User: The target is a NUDIX domain-containing protein from Acetobacteraceae.

Target sequence: MSANMTLAGAVLSIVVRNGRMLLICRRNPPDQGLWGFPGGRIEYGESYLDAAARELREETGFETHAEGTLTAFDLIDRDGNGHIRFHYLIVAVKCHDNGWTRITAGDDACEVGWFDLAQVRANPAAFSPGLLELGELALSDRGIAPWPVATQNRAPGDHTKHRTESMLS

Starting binder: MKRDEDGRPYRELTRTFRVGGRPITITVRYYVDPDDPDEEAEKRRIAKRLAKRIQRNVEAYLRRNR

The predicted pose of the binder on its target:
């Protein structure tokens, strides 16, 4: 292709509960049939925090908010003159576990489930590459705990149903 | 030590490798607690393994699609 410089960004949505990670079984290639974190591309005009919450909802039904970045990686592909040909950014975003949202596999996932690191170590071939390392970061990280949000979910309807009419959600 | 837009301290790991003569660079950000060097060392070790996993995945992808 031409020497156009491109940047593509994607997020992974990380929810942990009681030492377990919320994962989806991918329906489509490249990781078809493997368990991995929810996630997808960042859309034009969308913050990466909002993308993480959106992808989580779309793939699992989990309605929540992003708390902050767990880790991020850049992959930069250069030509022979040192010019950037492609830049790929992935941001792993920790999302709040509100504890009461029902979880349902979306169209892009064949199944949703909670897994601990022991399960990943026992059968690593069932999980996306790098899942173990991301899980180790997510489950060992005490430094990105947000301010307590236990006083509220950010659900639009907790104020009054006149505001949203929820569209019968 | 760097700080993100919220003032959170972090470090970076960088790996550079070649696939078919093309230089590829991976940079992994990991967040640290400046007051807990054992946690920082553990996170650095995990981040190194993650960077190697990403490198292997990129190498496999580029060889398959070349």
């Amino acid at each position: 292709m031409s020497a156009n410089m491109t940047l593509a960004g994607a997020v992974l949505s990380i929810v942990v509960r009681n030492g377990r990670m919320l994962l989806i079984c991918r329906r489509n290639p490249p990781d078809q049939g493997l368990w991995g974190f929810p996630g997808g591309r960042i859309e034009y005009g969308e913050s990466y925090l909002d993308a993480a919450a959106r992808e989580l909802r779309e793939e699992t039904g989990f309605e929540t908010h992003a708390e902050g970045t767990l880790t991020a990686f850049d992959l930069i592909d250069r030509d022979g003159n040192g010019h950037i040909r492609f830049h790929y950014l992935i941001v792993a975003v920790k999302c709040h576990d509100n504890g009461w949202t029902r979880i349902t596999a979306g169209d892009d996932a064949c199944e949703v489930g909670w897994f601990d690191l022991a399960q990943v170590r026992a059968n690593p071939a069932a999980f996306s590459p790098g899942l173990l390392e991301l899980g180790e970061l997510a489950l060992s990280d005490r430094g990105i705990a947000p301010w307590p949000v236990a006083t509220q979910n950010r659900a639009p309807g907790d104020h009054t149903k006149h505001r949203t009419e929820s569209m019968l959600s | 030590m760097k700080r993100d837009e919220d003032g959170r301290p972090y470090r970076e790991l960088t790996r550079t490798f070649r696939v078919g003569g093309r230089p590829i660079t991976i940079t992994v950000r990991y967040y640290v607690d400046p007051d807990d060097p054992d946690e920082e060392a553990e996170k650095r070790r995990i981040a190194k393994r993650l960077a190697k996993r990403i490198q292997r995945n990129v190498e496999a992808y580029l060889r398959r699609n070349r």

Every structure and binding outcome here comes from computation rather than experiment.

What happens to binding if we go with E39D and R66A? The binder's Glu39 only grazes the target's Ser140 to Gly143, and its Arg66 lies near the target's like-charged Arg85.

Reply: Predicted binding is roughly unchanged, so the starting binder remains the template. Asp39 forms a salt bridge with the target's Arg142, Ala66 makes no lasting contact, and the binder's Lys43 shifts from Leu137 to Ser140. The charge pairing looks more favorable, but brings no clear benefit.

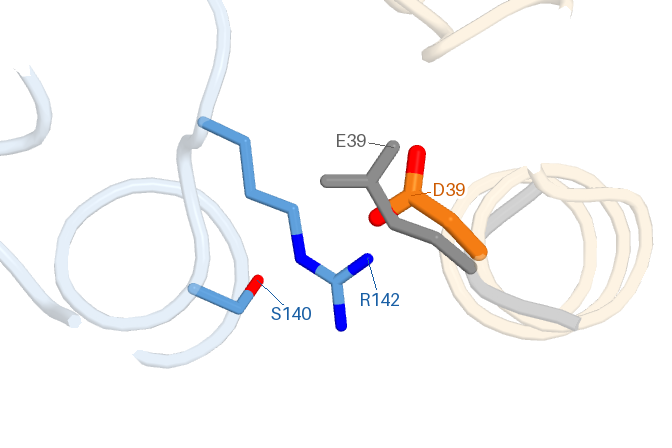
E39D near the target's Ser140 and Arg142, with the old binder laid onto the new pose; the old side chain is gray, the new one orange and target residues blue. Throughout, dashed lines are the polar contacts of just the one model drawn; some don't hold up in repeat predictions, and the text doesn't count them.

User: I'm curious whether T27N leaves the target bound more firmly. Thr27, on the binder's third strand, pairs backbone to backbone with the target's Asp74.

Reply: No, about as firmly in the prediction, and the template stays. Asn27 keeps the pairing and adds a hydrogen bond to Asp74, while the binder's Ile26 loses touch with Leu75. The two effects may cancel.

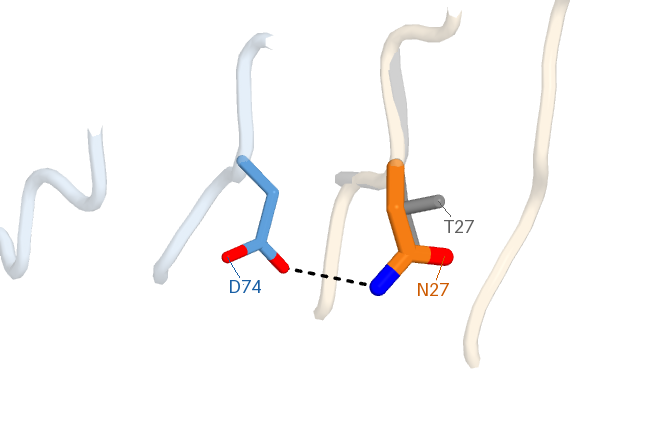
T27N beside the target's Asp74, with the old binder laid onto the new pose.

User: Should R8H be considered a gain-of-binding variant? Arg8, on the binder's second strand, hydrogen-bonds to the backbone of the target's Thr69 and rests against Ile144.

Reply: No, it is predicted to lose binding and is dropped. His8 touches the target's Pro146 instead, and the binder's Glu5 and Tyr31 lose their contacts with Tyr48 and Leu70, respectively. A shorter, mostly neutral side chain may loosen this whole edge of the interface.

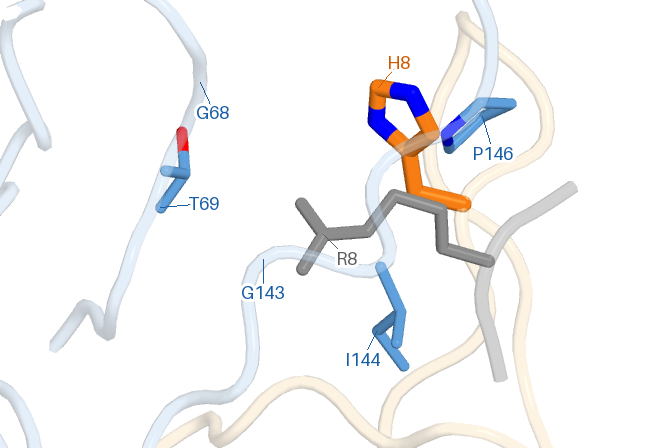
R8H with the target's Thr69, Ile144 and Pro146.

User: What do T27N and E39D do to binding together? In the template, Thr27 pairs with the target's Asp74, and Glu39 skims the stretch around Arg142.

Reply: They strengthen predicted binding, and this variant becomes the template. Asn27 keeps the pairing and nestles against Asp74, while Asp39 forms its salt bridge with Arg142. The binder's Arg8 gains a salt bridge to Asp141, and its Lys43 trades Leu137 for packing and a hydrogen bond at Ser140, though Ile26 again leaves Leu75. Neither change helped in its earlier variant, so the gain may depend on the combination.

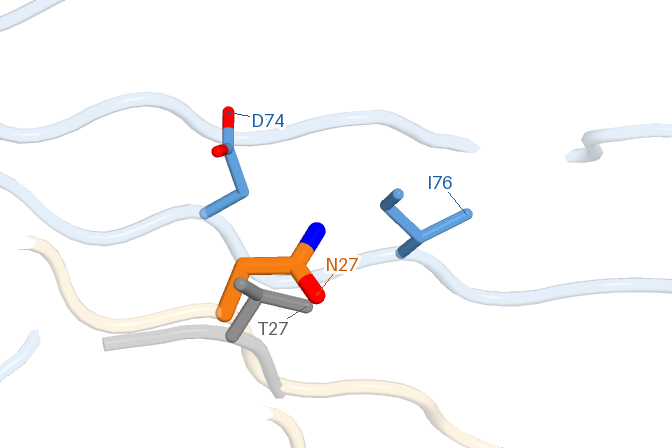
T27N with the target's Asp74 and Ile76.

User: If the template acquires I46E, which direction would binding move? Ile46, on the binder's helix, lies against the target's Glu133, Glu136 and Leu137.

Reply: Sharply downward, most likely, so the template stays. The prediction finds no reliable bound arrangement. Glutamate probably fails here because it replaces nonpolar packing on Leu137 with a negative charge beside two acidic residues.

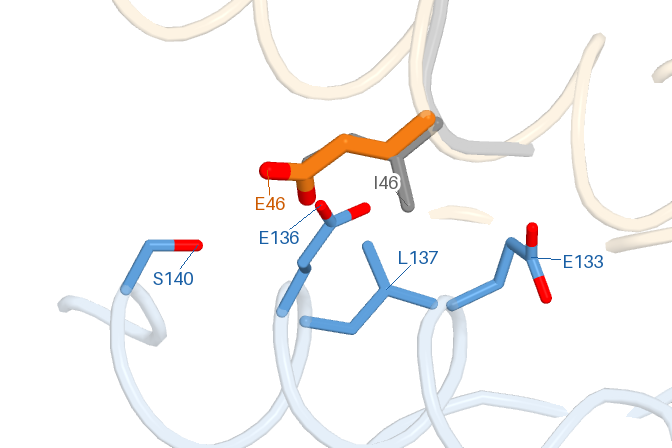
I46E laid onto the template's pose, near the target's Glu133, Glu136 and Leu137.

User: Does R49Y compromise binding? Arg49, a helical turn further along the binder, leans on the target's Glu133 and forms salt bridges with it and Glu136.

Reply: Yes, predicted binding falls severely, and the change is discarded. No convincing complex emerges. Tyrosine cannot form those salt bridges, which suggests that this acidic face of the target's helix needs a positive partner here.

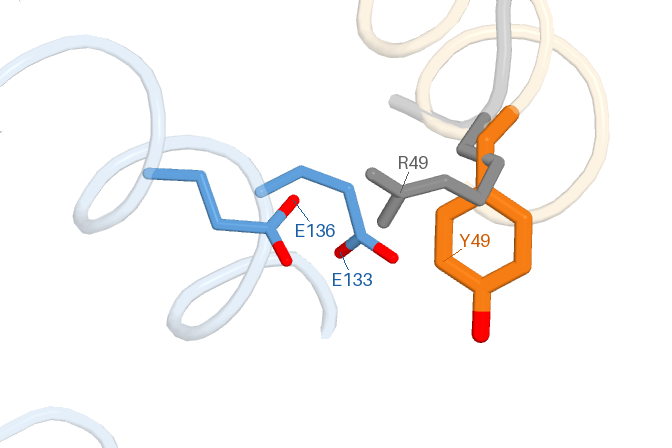
R49Y laid onto the template's pose, near the target's Glu133 and Glu136.

User: What happens if we go with R29W, D36Q and R53Q? The binder's Arg29 bonds through its backbone to the target's Thr71 and Ala72. Its Asp36 forms a salt bridge with Arg142, and its Arg53 forms one with Glu133 while touching Pro129 and Gly130.

Reply: Predicted binding gets much weaker, and the template stands. Trp29 keeps the backbone bonds and spreads across the target's Ala72, Phe73 and Asp74. Gln36 hardly reaches Arg142, and Gln53 retains only Gly130. The binder's Asp33 and Arg8 also lose salt bridges, to Arg142 and Asp141. Weaker charge pairing around Arg142 may contribute, but no single change can be blamed.

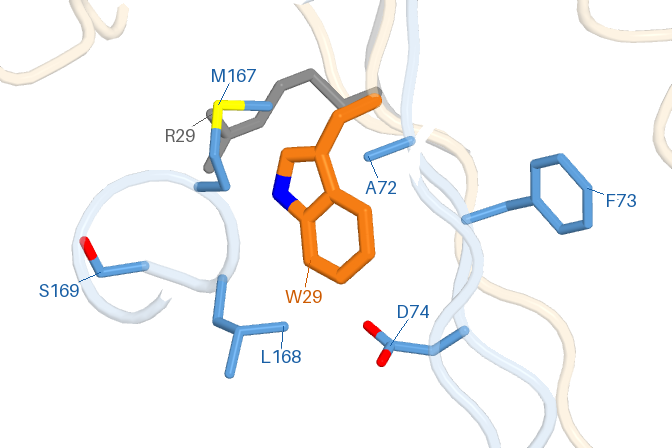
R29W with the target's Ala72, Phe73 and Asp74.

User: I'm curious whether R29E with I54R holds the target more firmly. Arg29 pairs with the target's strand at Ala72, and the binder's Ile54 sits against the target's Phe73.

Reply: No, far less firmly according to the prediction, which cannot place the binder with confidence. Neither change is kept. Putting a charge into the nonpolar contact with Phe73 is a plausible cause, though the charge reversal at position 29 could also matter.

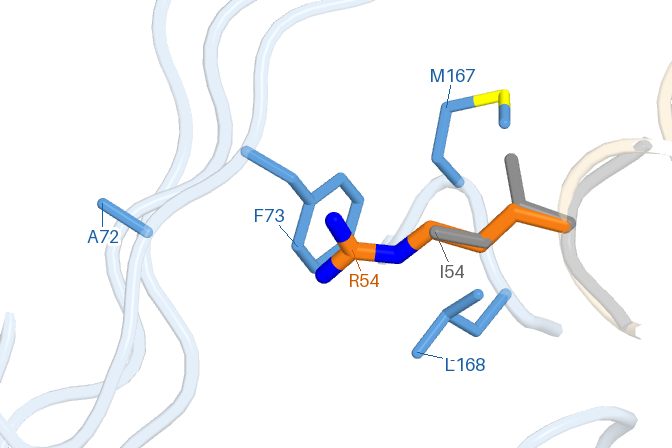
I54R laid onto the template's pose, near the target's Ala72 and Phe73.

User: Should I46F with I54E count as a gain-of-binding variant? The binder's Ile46 meets the target's helix around Leu137, and its Ile54 meets Phe73.

Reply: No, it is predicted to lose binding heavily and is set aside. Again there is no trustworthy bound structure. Phe46 may be too bulky, and Glu54 puts another charge beside Phe73. Their effects cannot be separated, but both charged replacements suggest that position 54 prefers a hydrophobic residue.

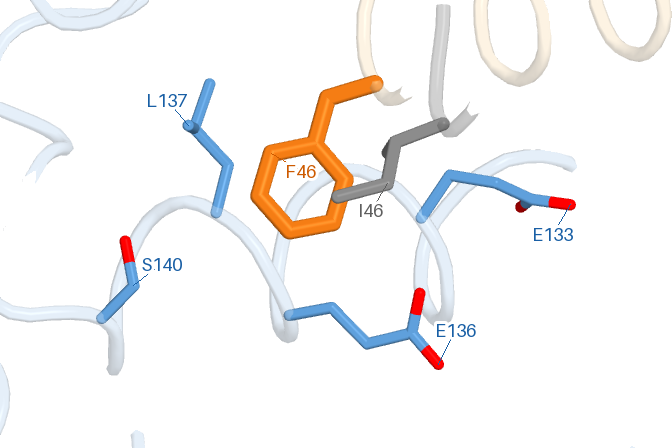
I46F with the target's Glu133, Glu136, Leu137 and Ser140.

User: What does R53T do to binding? The binder's Arg53 touches the target's Pro129 and Gly130 and forms a salt bridge with Glu133.

Reply: It strengthens binding in the prediction and joins the template. Thr53 still lies against Pro129 and now hydrogen-bonds to Glu133, so that salt bridge is dispensable. A compact side chain may fit here with less loss of flexibility than arginine. Glutamine, tried alongside other changes, made neither of threonine's contacts.

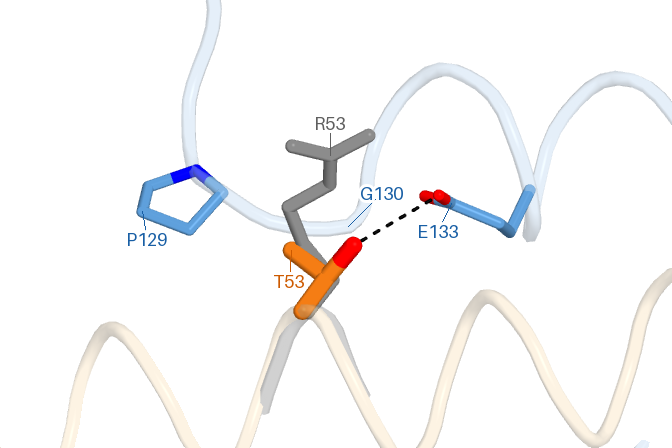
R53T with the target's Pro129, Gly130 and Glu133.

User: Suppose the template acquires N27Q and D36E. Which way would binding move? Asn27 pairs with the target's Asp74, and Asp36, in a binder loop, forms a salt bridge with Arg142.

Reply: Downward, the prediction says, so neither is carried forward. Gln27 preserves the pairing, but Glu36 only brushes Arg142. The binder's Asp39 stops packing against Arg142, and its Lys43 lets go of Ser140. Although position 27 also changes, this hints that aspartate's length matters at 36 as well as its charge.

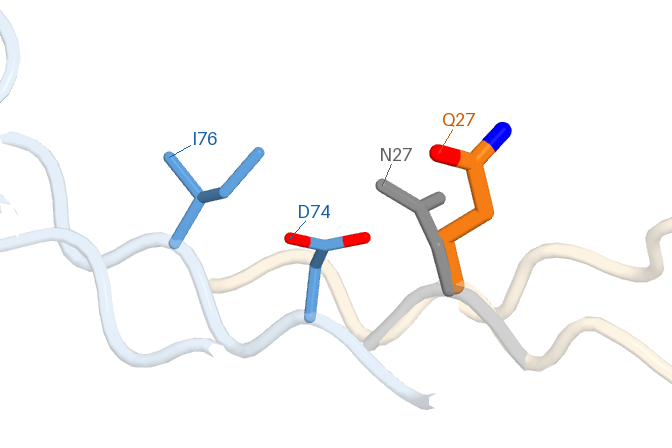
N27Q with the target's Asp74 and Ile76.

User: Do G20M, P23E and V28I compromise binding? The binder's Gly20 has no stable target contact, its Pro23 pairs with and rests on the target's Arg78, and its Val28 touches Phe73.

Reply: No, they are a predicted improvement, and all enter the template. Met20 still makes no lasting contact. Glu23 keeps the backbone bond to Arg78 but loses the packing, Ile28 stays on Phe73, and the binder's Arg22 now lies against Arg85. Isoleucine may cover Phe73 better, and removing proline may regularize the strand, but the contacts do not show which change helps.

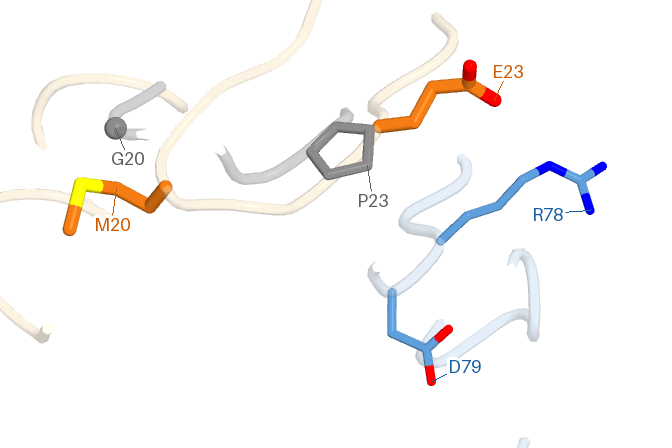
P23E and G20M, with the target's Arg78 and Asp79.

User: What happens to binding with R22Q and L50K? The binder's Arg22 forms a salt bridge with the target's Asp77 and lies against the like-charged Arg85. Its Leu50 contacts Gly130, Glu133 and Leu134.

Reply: Predicted binding gets far weaker, with no dependable docked structure, so the template is retained. Gln22 cannot keep the salt bridge, and Lys50 brings a charge to the nonpolar contact with Leu134. Either could be responsible.

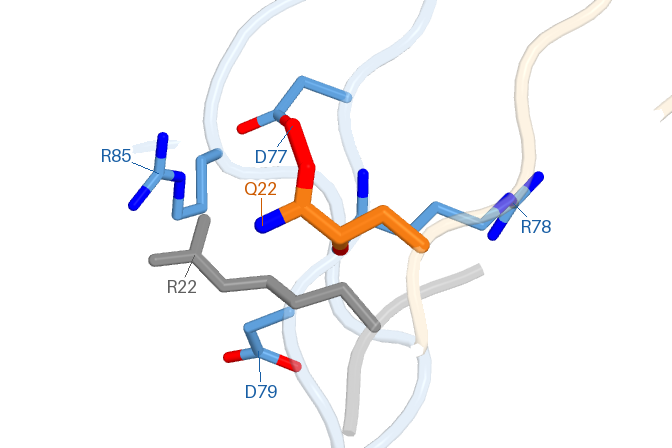
R22Q with the target's Asp77, Arg78, Asp79 and Arg85.

User: I'm curious whether I46Y with L50T gives a firmer hold. The binder's Ile46 and Leu50 both lie along the target's helix, at Leu137 and Leu134 respectively.

Reply: No, the modelled hold is less firm, and both are dropped. Tyr46 keeps Glu133 and Leu137 and hydrogen-bonds to the target's Thr71, while Thr50 touches only Phe73. The binder's Glu42 gains a hydrogen bond to Ser140 as its Lys43 loses contact there. The added polar bonds apparently do not replace the original aliphatic fit.

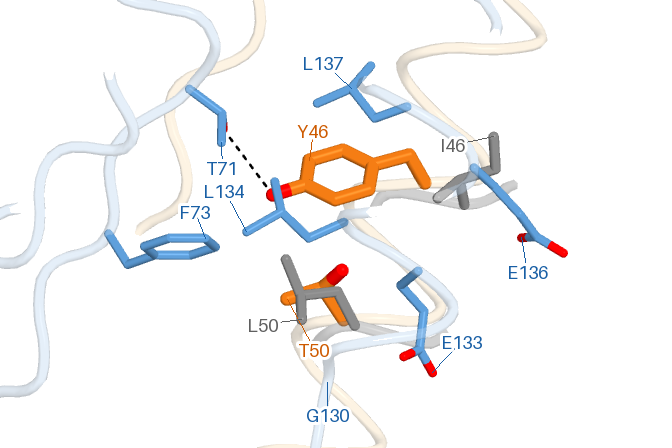
I46Y and L50T with the target's Thr71, Phe73, Glu133, Leu134 and Leu137.

User: Is D6R with I46K a gain-of-binding variant? Asp6, in a binder loop, makes only glancing contact with the target's Pro146 and Trp147, and Ile46 lies against Glu133, Glu136 and Leu137.

Reply: No, the predicted loss is large, and the template stays. Arg6 hydrogen-bonds to the backbone of the target's Glu67. Lys46 touches Glu136 and Leu137 and hydrogen-bonds to Ser140, but forms no salt bridge. The binder's Arg49 stops packing on Glu133, and its Thr53 slides from Pro129 toward Glu133. Arg6 may contribute, but position 46 seems to need nonpolar packing despite its acidic neighbors.

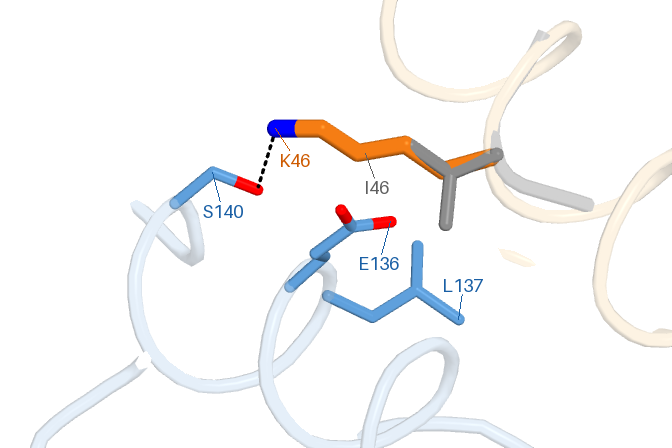
I46K near the target's Glu136, Leu137 and Ser140, with the old binder laid onto the new pose.

User: What do R8K and R29L do to binding? The binder's Arg8 hydrogen-bonds to the target's Thr69 backbone and touches Ala145, while its Arg29 makes backbone bonds with Thr71 and Ala72.

Reply: Nothing notable; computed binding holds steady, as does the template. Leu29 keeps the backbone bonds, and the binder's Asn27 gains a hydrogen bond to Asp74. Lys8 gives up Thr69 for Pro146, just as histidine did, so that lost bond alone probably does not explain histidine's result. Keeping a positive charge may matter more.

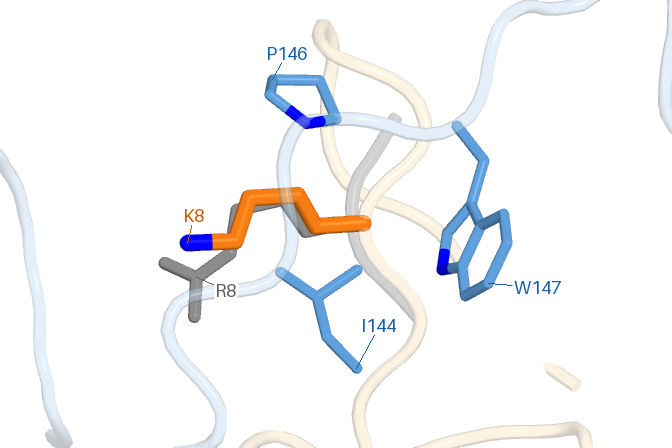
R8K near the target's Ile144, Pro146 and Trp147, with the old binder laid onto the new pose.

User: If the template acquires N27R, where would binding go? The binder's Asn27 pairs through its backbone with the target's Asp74.

Reply: Probably nowhere; the prediction stays flat, and the change is not kept. Arg27 retains the pairing and adds packing and a salt bridge with Asp74, while the binder's Leu50 loses Leu134. The backbone seems to matter more here than the side chain.

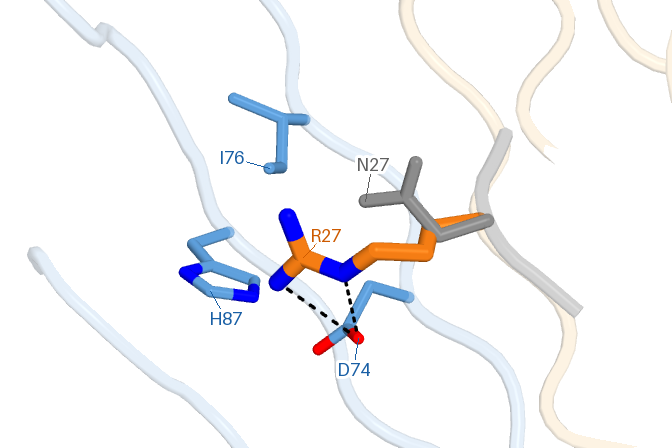
N27R with the target's Asp74, Ile76 and His87.

User: Which design comes out best overall?

Reply: The template carrying G20M, P23E, T27N, V28I, E39D and R53T. It has a confidently modelled interface and is predicted to bind far better than the starting binder.

Final sequence: MKRDEDGRPYRELTRTFRVMGREITINIRYYVDPDDPDDEAEKRRIAKRLAKTIQRNVEAYLRRNR

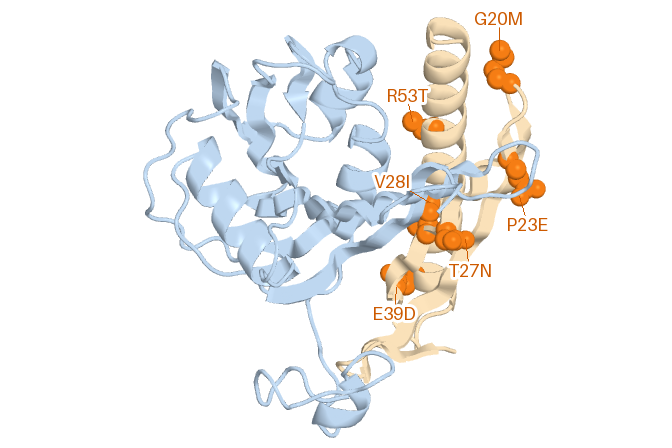
The whole final complex, with the target pale blue, the binder pale orange and side chains that differ from the start as orange spheres.

User: What does this target want from a binder?

Reply: The predictions favor a strand that pairs, through binder positions 23, 25, 27 and 29, with the target's Arg78, Ile76, Asp74 and Ala72. Side chains at 27 and 29 have some latitude. Beside that strand, they favor aliphatic packing: binder Ile28 and Ile54 on Phe73, Ile24 and Val58 on Leu75, Leu50 on Leu134, and Ile46 on Leu137.

Around this core, they favor binder Arg49 facing the target's acidic helix, a compact Thr53 by Pro129 and Glu133, and aspartates at 33, 36 and 39 around Arg142. Arg22 opposite Asp77 and a positive residue at 8 also look worth keeping.

They disfavor charges at binder positions 46, 50 and 54, aromatic rings at 46 and 49, and replacing Asp36. The evidence is firmest against Glu46 and Tyr49, each tested alone; the rest comes from combined changes. An extra hydrogen bond or salt bridge does not by itself assure stronger predicted binding.